# Side-chain swaps in a nanobody designed against a DUF2969 protein

The target is a DUF2969 domain-containing protein from Ligilactobacillus, and the sequence used may represent one domain of it. The site lies across its β-strands and adjoining loops, which the binder, a nanobody (VHH), meets through CDR1 and CDR2. Every structure and outcome described here is a prediction, with no binding measurement behind it.

Target sequence: MSKREKNIEILEVEKIVDNNTITELTTKDQEVIGRILQDGKRYIAELKNGETFRVSSQAEAMEILLREYHLHR

Starting nanobody: QLQLQESGPGLVKPSETLSLTCTVSGGSVDSFGRWWSWIRQPPGKGLEWIGHINSFGYTKYNPSLENRVTISVDTSKNQFSLKLSSVTAADTAVYYCARSSSDGRDPLDFDYRGQGTLVTVSS

Here is the predicted structure of the unmutated complex.
Amino acid sequence: MSKREKNIEILEVEKIVDNNTITELTTKDQEVIGRILQDGKRYIAELKNGETFRVSSQAEAMEILLREYHLHR
Amino acid sequence: QLQLQESGPGLVKPSETLSLTCTVSGGSVDSFGRWWSWIRQPPGKGLEWIGHINSFGYTKYNPSLENRVTISVDTSKNQFSLKLSSVTAADTAVYYCARSSSDGRDPLDFDYRGQGTLVTVSS
Repeated sequence: MSKREKNIEILEVEKIVDNNTITELTTKDQEVIGRILQDGKRYIAELKNGETFRVSSQAEAMEILLREYHLHR
Repeated sequence: QLQLQESGPGLVKPSETLSLTCTVSGGSVDSFGRWWSWIRQPPGKGLEWIGHINSFGYTKYNPSLENRVTISVDTSKNQFSLKLSSVTAADTAVYYCARSSSDGRDPLDFDYRGQGTLVTVSS
């Protein structure tokens, strides 16, 4: 029995806001998941509700955003 | 330098909707981690926080006003706005738009504020 599993495709778009490079994560349907700012050697993940998480890598920031997005879908 | 400017009618009739717009220049409402607030000061009284919004459109409102308040953001115009419905004379105040300091936890802690606009509710 085959099952068609729907995967969430994530798009990363870099934006310049107030002279900062920010990575915005969206679904292919253009639903915003959150944003990431690089702050020196650290990264800040921003959820849509304004909560932020400071982490040591972009991969960690992305993991937080995806986890929180799935939890609050 | 970031500047905020309130605009909208200075006179509103009772039972109608007060509508104000804040235009942001020298920076972006889409700034990372920022909250954009409306506050007011009735004559002879202290500041009252109305609510705030982030660039994603997520809002929090003062519980005493929340059933009459809508705050919205338009990132393409670099503006955010306030609608306060069913106004009475008690809503007469100087209205300010402001950018909250970093995390938005203190509703009256802001680092930039407009000069304010008087809105009078009168017949």

Numbering is sequential along each chain and follows no antibody scheme. The target's strands present hydrophobic I22, L37 and I44 alongside charged R35 and E46, while its loops contribute D18, V32, K48 and N49. Each step applies one or two swaps to the parent sequence, meaning the best design so far, and is judged against it.

## The centre of CDR1

Step 1 combines F32Y and R34N. In the parent sequence, binder F32 rests against target I22, R35, I36, L37, I44 and E46, whereas binder R34 only grazes target E46. The modelled interface deteriorates sharply, and the nanobody cannot be placed with confidence. A hydroxyl may be costly to bury in this largely hydrophobic patch, but the two swaps cannot be separated.

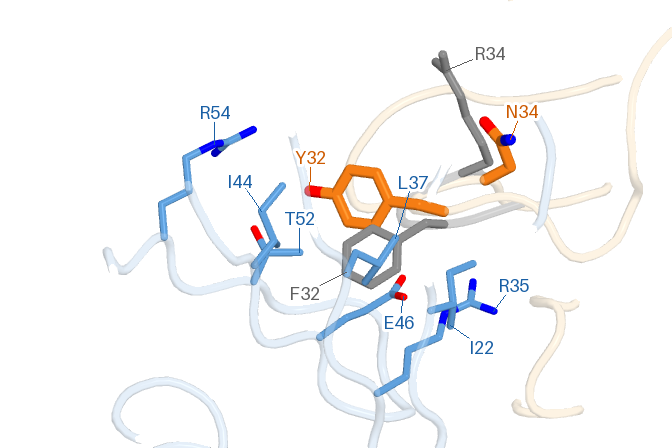
Binder swaps F32Y and R34N, with old side chains in gray, new ones in orange and target residues, including I22, R35, L37, I44 and E46, in blue. Here and below, any dashes link polar atoms that lie close in one sampled model; only those that persist from model to model count as bonds in the text.

Step 2 pairs F32W with R34Y, again replacing the ring on the target's strands and the arginine near target E46. Here too the modelled interface deteriorates greatly, leaving no reliable binding geometry. The larger indole may fit poorly, although either swap could contribute.

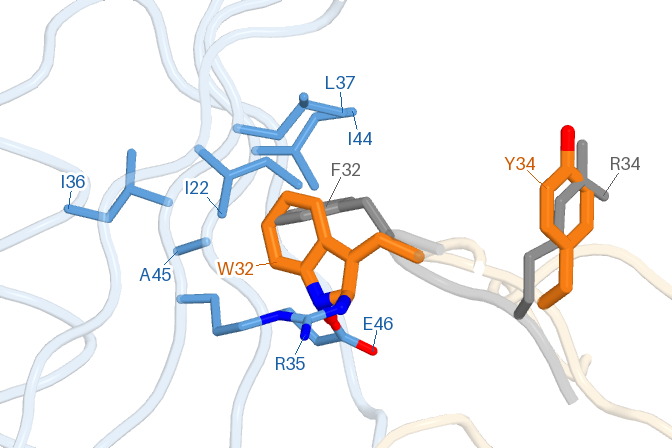
Binder swaps F32W and R34Y with target I22, R35, L37, I44 and E46.

Step 3 makes R34Y alone, removing a side chain that merely brushes target E46. The modelled interface deteriorates, though less than with the pair. The tyrosine finds no stable partner, and binder D30 loses its salt bridge to target K15. The arginine may help indirectly, through loop shape or overall charge.

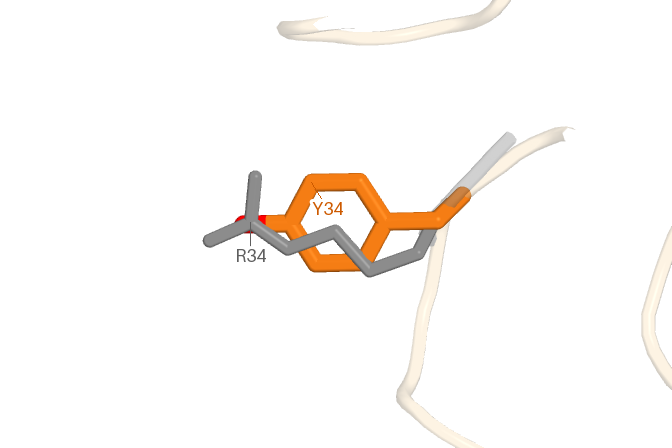
Binder swap R34Y, with no target residue near enough to be drawn.

## The aromatic contacts near target K48 to G50

Step 4 introduces W35F, where the binder's tryptophan lies against target N49 and G50. The modelled interface is essentially unchanged in quality, and the parent sequence is retained. Phenylalanine keeps only the contact with target G50, which suggests that a smaller nonpolar ring supplies most of what is needed.

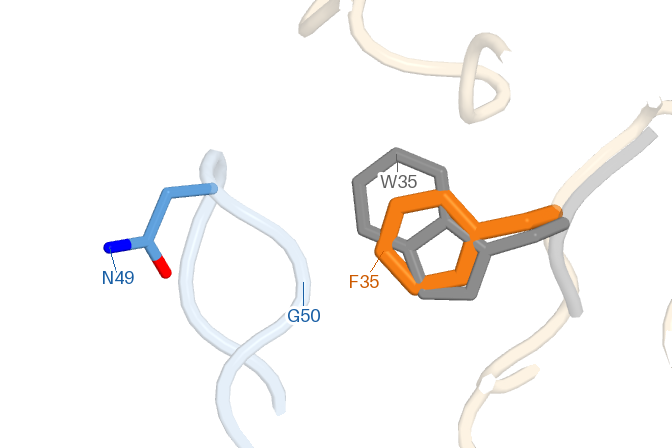
Binder swap W35F beside target N49 and G50.

Step 5, F56H, alters a CDR2 ring that nestles among target V32, R35, E46, L47 and K48. The modelled interface deteriorates. Histidine still touches target R35 and K48 and forms a hydrogen bond to E46, but gives up V32 and L47. The new polar bond apparently does not repay the lost nonpolar packing.

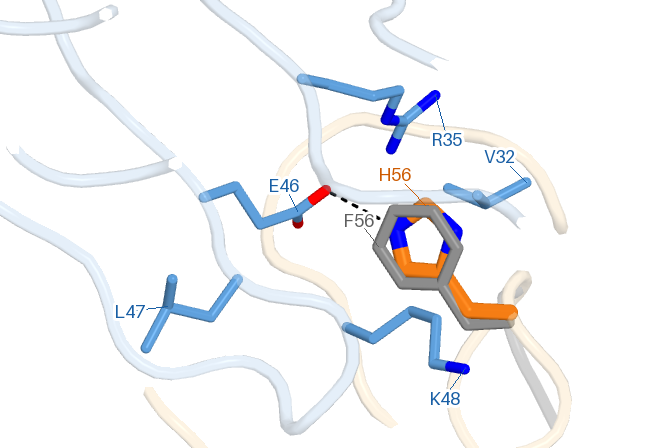
Binder swap F56H among target V32, R35, E46, L47 and K48.

## The polar edge at target K15, D18 and R35

Step 6 combines D30Q with the CDR3 swap D103E. Binder D30 forms salt bridges with target K15 and R35 and a backbone hydrogen bond to R35, while binder D103 has no persistent contact. The modelled interface improves, and both swaps enter the parent sequence. Binder Q30 keeps the backbone bond without the salt bridges, and E103 likewise has no lasting partner. The salt bridges thus seem dispensable, but the contacts neither explain the gain nor assign it to one swap.

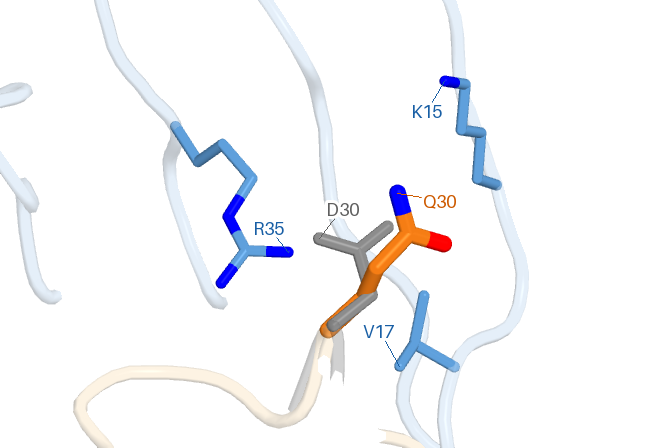
Binder swap D30Q with target K15, V17 and R35.

Step 7 makes S28L and S31N. Binder S28 donates or accepts a backbone hydrogen bond with target D18, and binder S31 bonds to the same aspartate while making a backbone bond to target R35. A large deterioration of the modelled interface follows, with no trustworthy placement of the nanobody. Larger side chains may crowd this polar network, though neither swap is isolated.

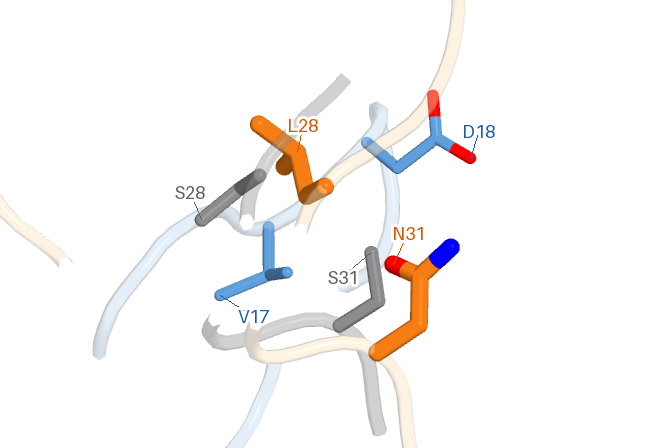
Binder swaps S28L and S31N near target V17 and D18.

Step 8, S31D, changes only the serine that bonds to both target D18 and R35. The modelled interface deteriorates severely. The new carboxylate sits close to that of target D18, and binder S28 loses its backbone bond to that residue. Replacing a hydrogen-bond donor with a repelling charge is the likely cause.

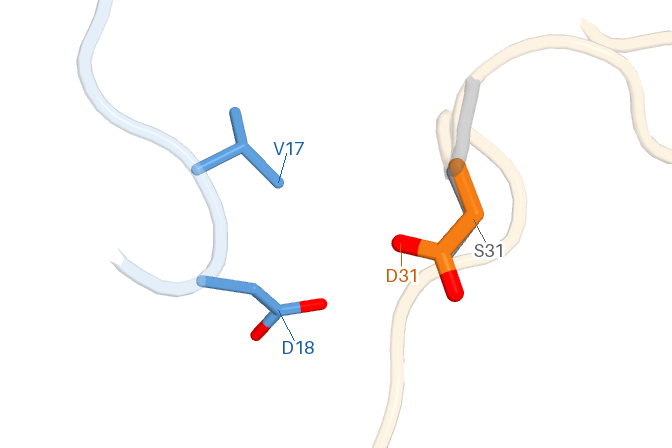
Binder swap S31D near target V17 and D18.

## The CDR1 rings

Step 9 places W35Y at the tryptophan that covers target N49 and G50. The modelled interface deteriorates markedly, and tyrosine makes only glancing contact with either residue. Because phenylalanine is tolerated here, the added hydroxyl is a likelier cause than the smaller ring, perhaps because it sheds water without finding a partner.

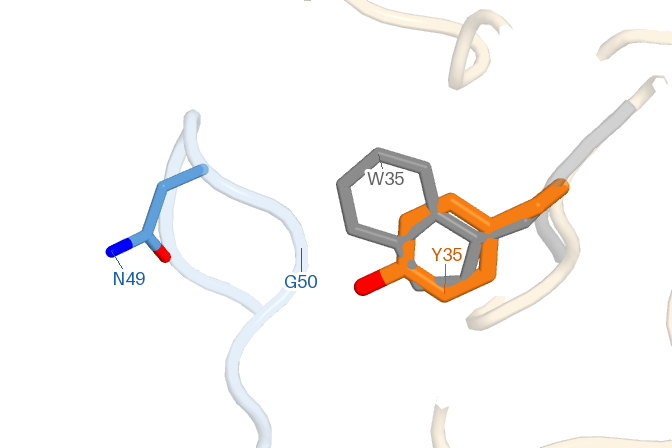
Binder swap W35Y beside target N49 and G50.

Step 10 makes F32W alone, enlarging the ring that sits on the patch around target I22, L37 and I44. The result is a strong deterioration of the modelled interface. Tryptophan reaches the same residues, but backbone hydrogen bonds disappear between binder S28 and target D18, binder S31 and target R35, and binder G33 and target E46. The extra bulk probably displaces CDR1, so a side chain can keep its own contacts while disrupting those of its neighbours.

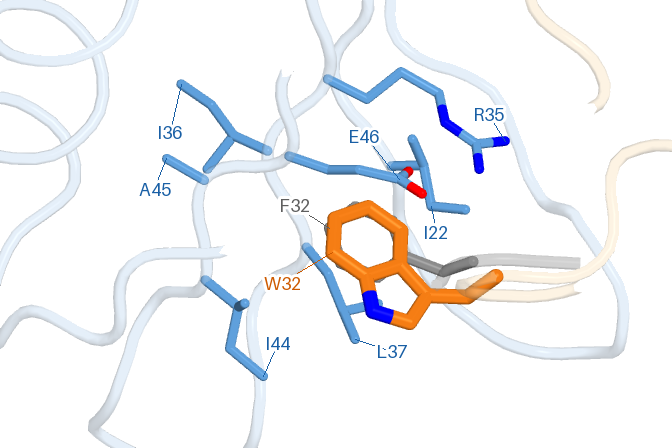
Binder swap F32W with target I22, R35, L37, I44 and E46.

Step 11 couples the reversion Q30D with F32I. Binder Q30 holds a backbone bond to target R35, and binder F32 spans the hydrophobic patch. The modelled interface deteriorates substantially. The salt bridges to target K15 and R35 return and binder S55 gains a hydrogen bond to target R35, yet isoleucine touches only target R35, L37 and E46. A short, branched side chain plausibly leaves too much of the patch uncovered, although the reversion may share responsibility.

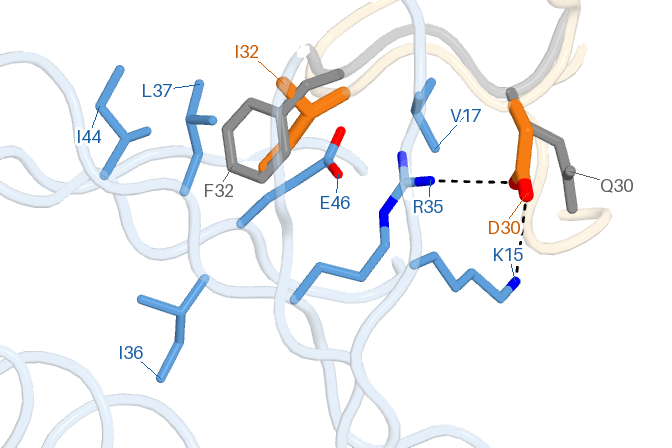
Binder swaps Q30D and F32I with target K15, R35, L37, I44 and E46.

## The start of CDR1 beside target D18

Step 12, G27A, adds a methyl group to a residue that lightly touches target D18. The modelled interface improves, and the swap is carried forward. Alanine's contact with target D18 remains marginal, while in CDR2 binder S55 gains a hydrogen bond to target R35. Alanine allows fewer backbone conformations than glycine and may steady the loop, but its direct contacts do not account for the gain.

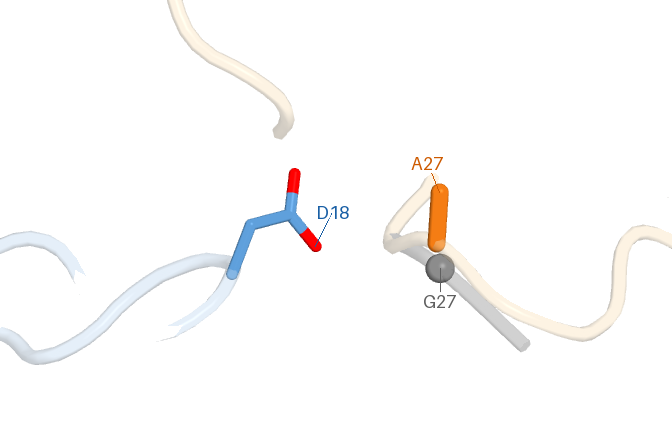
Binder swap G27A next to target D18.

Step 13 introduces S28R at the serine whose backbone bonds to target D18. This time the modelled interface deteriorates. Arginine preserves that bond and adds packing against target V17 and D18, while the bond from binder S55 to target R35 is lost. A long, flexible side chain may be costly to immobilise or may shift the loop, though the contacts leave the cause unclear.

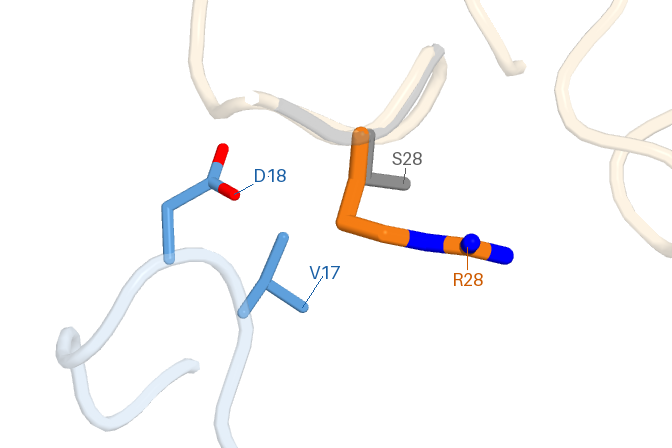
Binder swap S28R with target V17 and D18.

## The hydrophobic patch on the strands

Step 14, F32S, puts a small polar residue in place of the ring lying on target I22, L37, I44 and their neighbours. The modelled interface deteriorates drastically, and no dependable arrangement of the complex emerges. Serine presumably offers too little nonpolar surface to cover the patch.

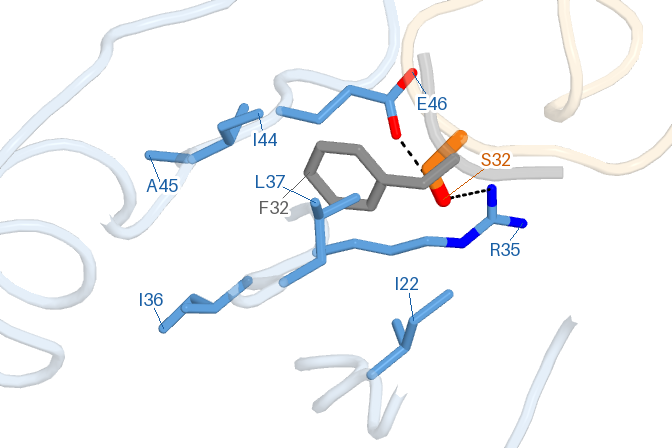
Binder swap F32S with target I22, R35, L37, I44 and E46.

Step 15 makes F32R at the same ring, whose partners also include target R35 and E46. Again the modelled interface deteriorates steeply, and the nanobody's position is uncertain. Although arginine could in principle pair with target E46, it would probably bring its charge among hydrophobic side chains and close to target R35.

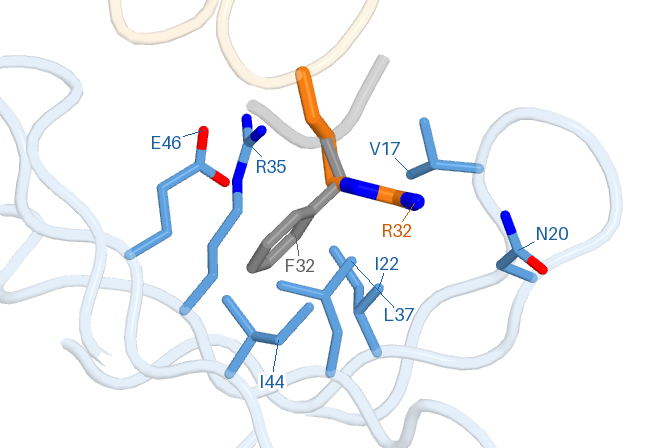
Binder swap F32R with target I22, R35, L37, I44 and E46.

## CDR2 against target R35

Step 16, S55A, removes the hydroxyl from a serine that hydrogen-bonds to target R35. The modelled interface improves, and alanine joins the parent sequence. It only skims target R35, so the contacts offer no direct explanation. One possibility is that the serine's bond gains little over bonding to water.

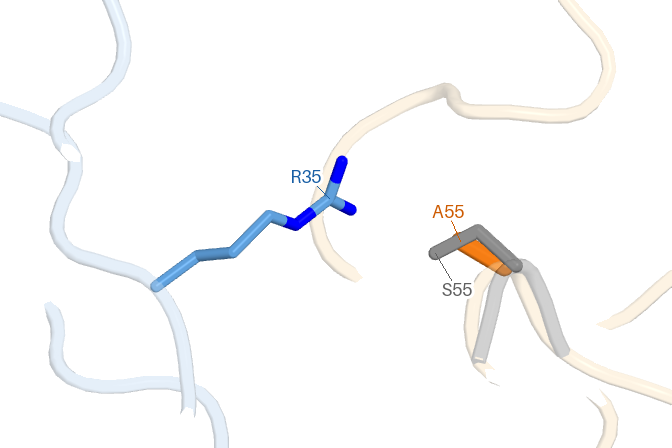
Binder swap S55A beside target R35.

Step 17 combines Q30D and F56W. Binder Q30 makes its backbone bond to target R35, and binder F56 now contacts target V32, G34, R35, E46, L47 and K48. The modelled interface deteriorates greatly, so neither swap is kept. Aspartate adds a salt bridge to target R35, while tryptophan loses touch with target G34 and L47. The indole may be too large to seat properly, but its effect is not separated from that of the reversion.

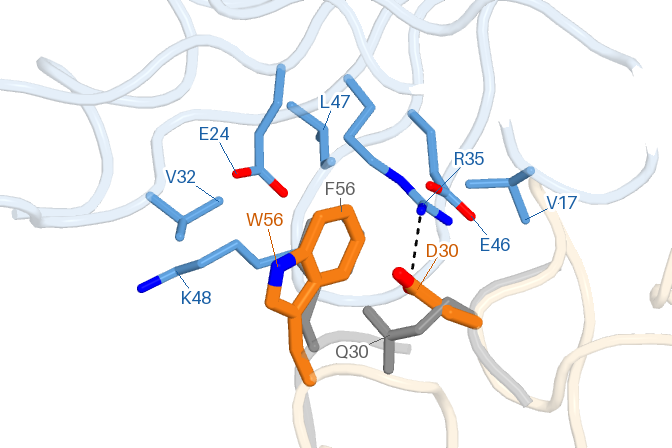
Binder swaps Q30D and F56W with target V32, R35, E46, L47 and K48.

## The whole interface

The best design is the one from step 16, which carries G27A, D30Q, S55A and D103E. Its modelled interface is greatly improved over that of the starting nanobody and is predicted with confidence.

Best design: QLQLQESGPGLVKPSETLSLTCTVSGASVQSFGRWWSWIRQPPGKGLEWIGHINAFGYTKYNPSLENRVTISVDTSKNQFSLKLSSVTAADTAVYYCARSSSEGRDPLDFDYRGQGTLVTVSS

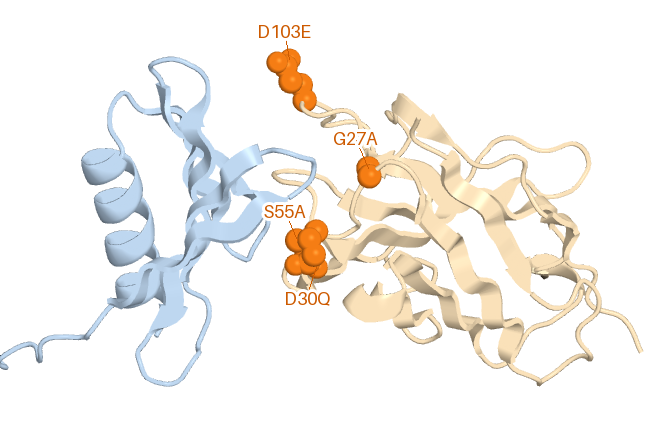
The whole complex, with the target in pale blue, the binder in pale orange and side chains that differ from the start as orange spheres.

The predictions favor a binder built around phenylalanines at positions 32 and 56. Binder F32 covers the patch formed by target I22, L37 and I44, and every design with a larger, smaller, more polar or charged residue there fares far worse. Binder F56 fits among target V32, R35, L47 and K48, where histidine is disfavored, as is tryptophan when paired with Q30D. Binder position 35, near target N49 and G50, accepts tryptophan or phenylalanine but not tyrosine.

Around these rings, the models favor a CDR1 that keeps its backbone hydrogen bonds from binder positions 28, 30, 31 and 33 to target D18, R35 and E46. Serines are preferred at binder positions 28 and 31, and arginine over tyrosine at 34. Binder N54 bonds to the backbone of target K48 and binder Y58 lies against target K48 and N49, though neither is varied here.

The predicted gains come from modest changes at the margins of the binder's contact surface or beyond: alanine at 27 and 55, and glutamine at 30 together with glutamate at 103. The predictions argue against a negative charge or added side-chain length at the serines facing target D18, and against trading well-fitted aromatic packing for an extra hydrogen bond or salt bridge.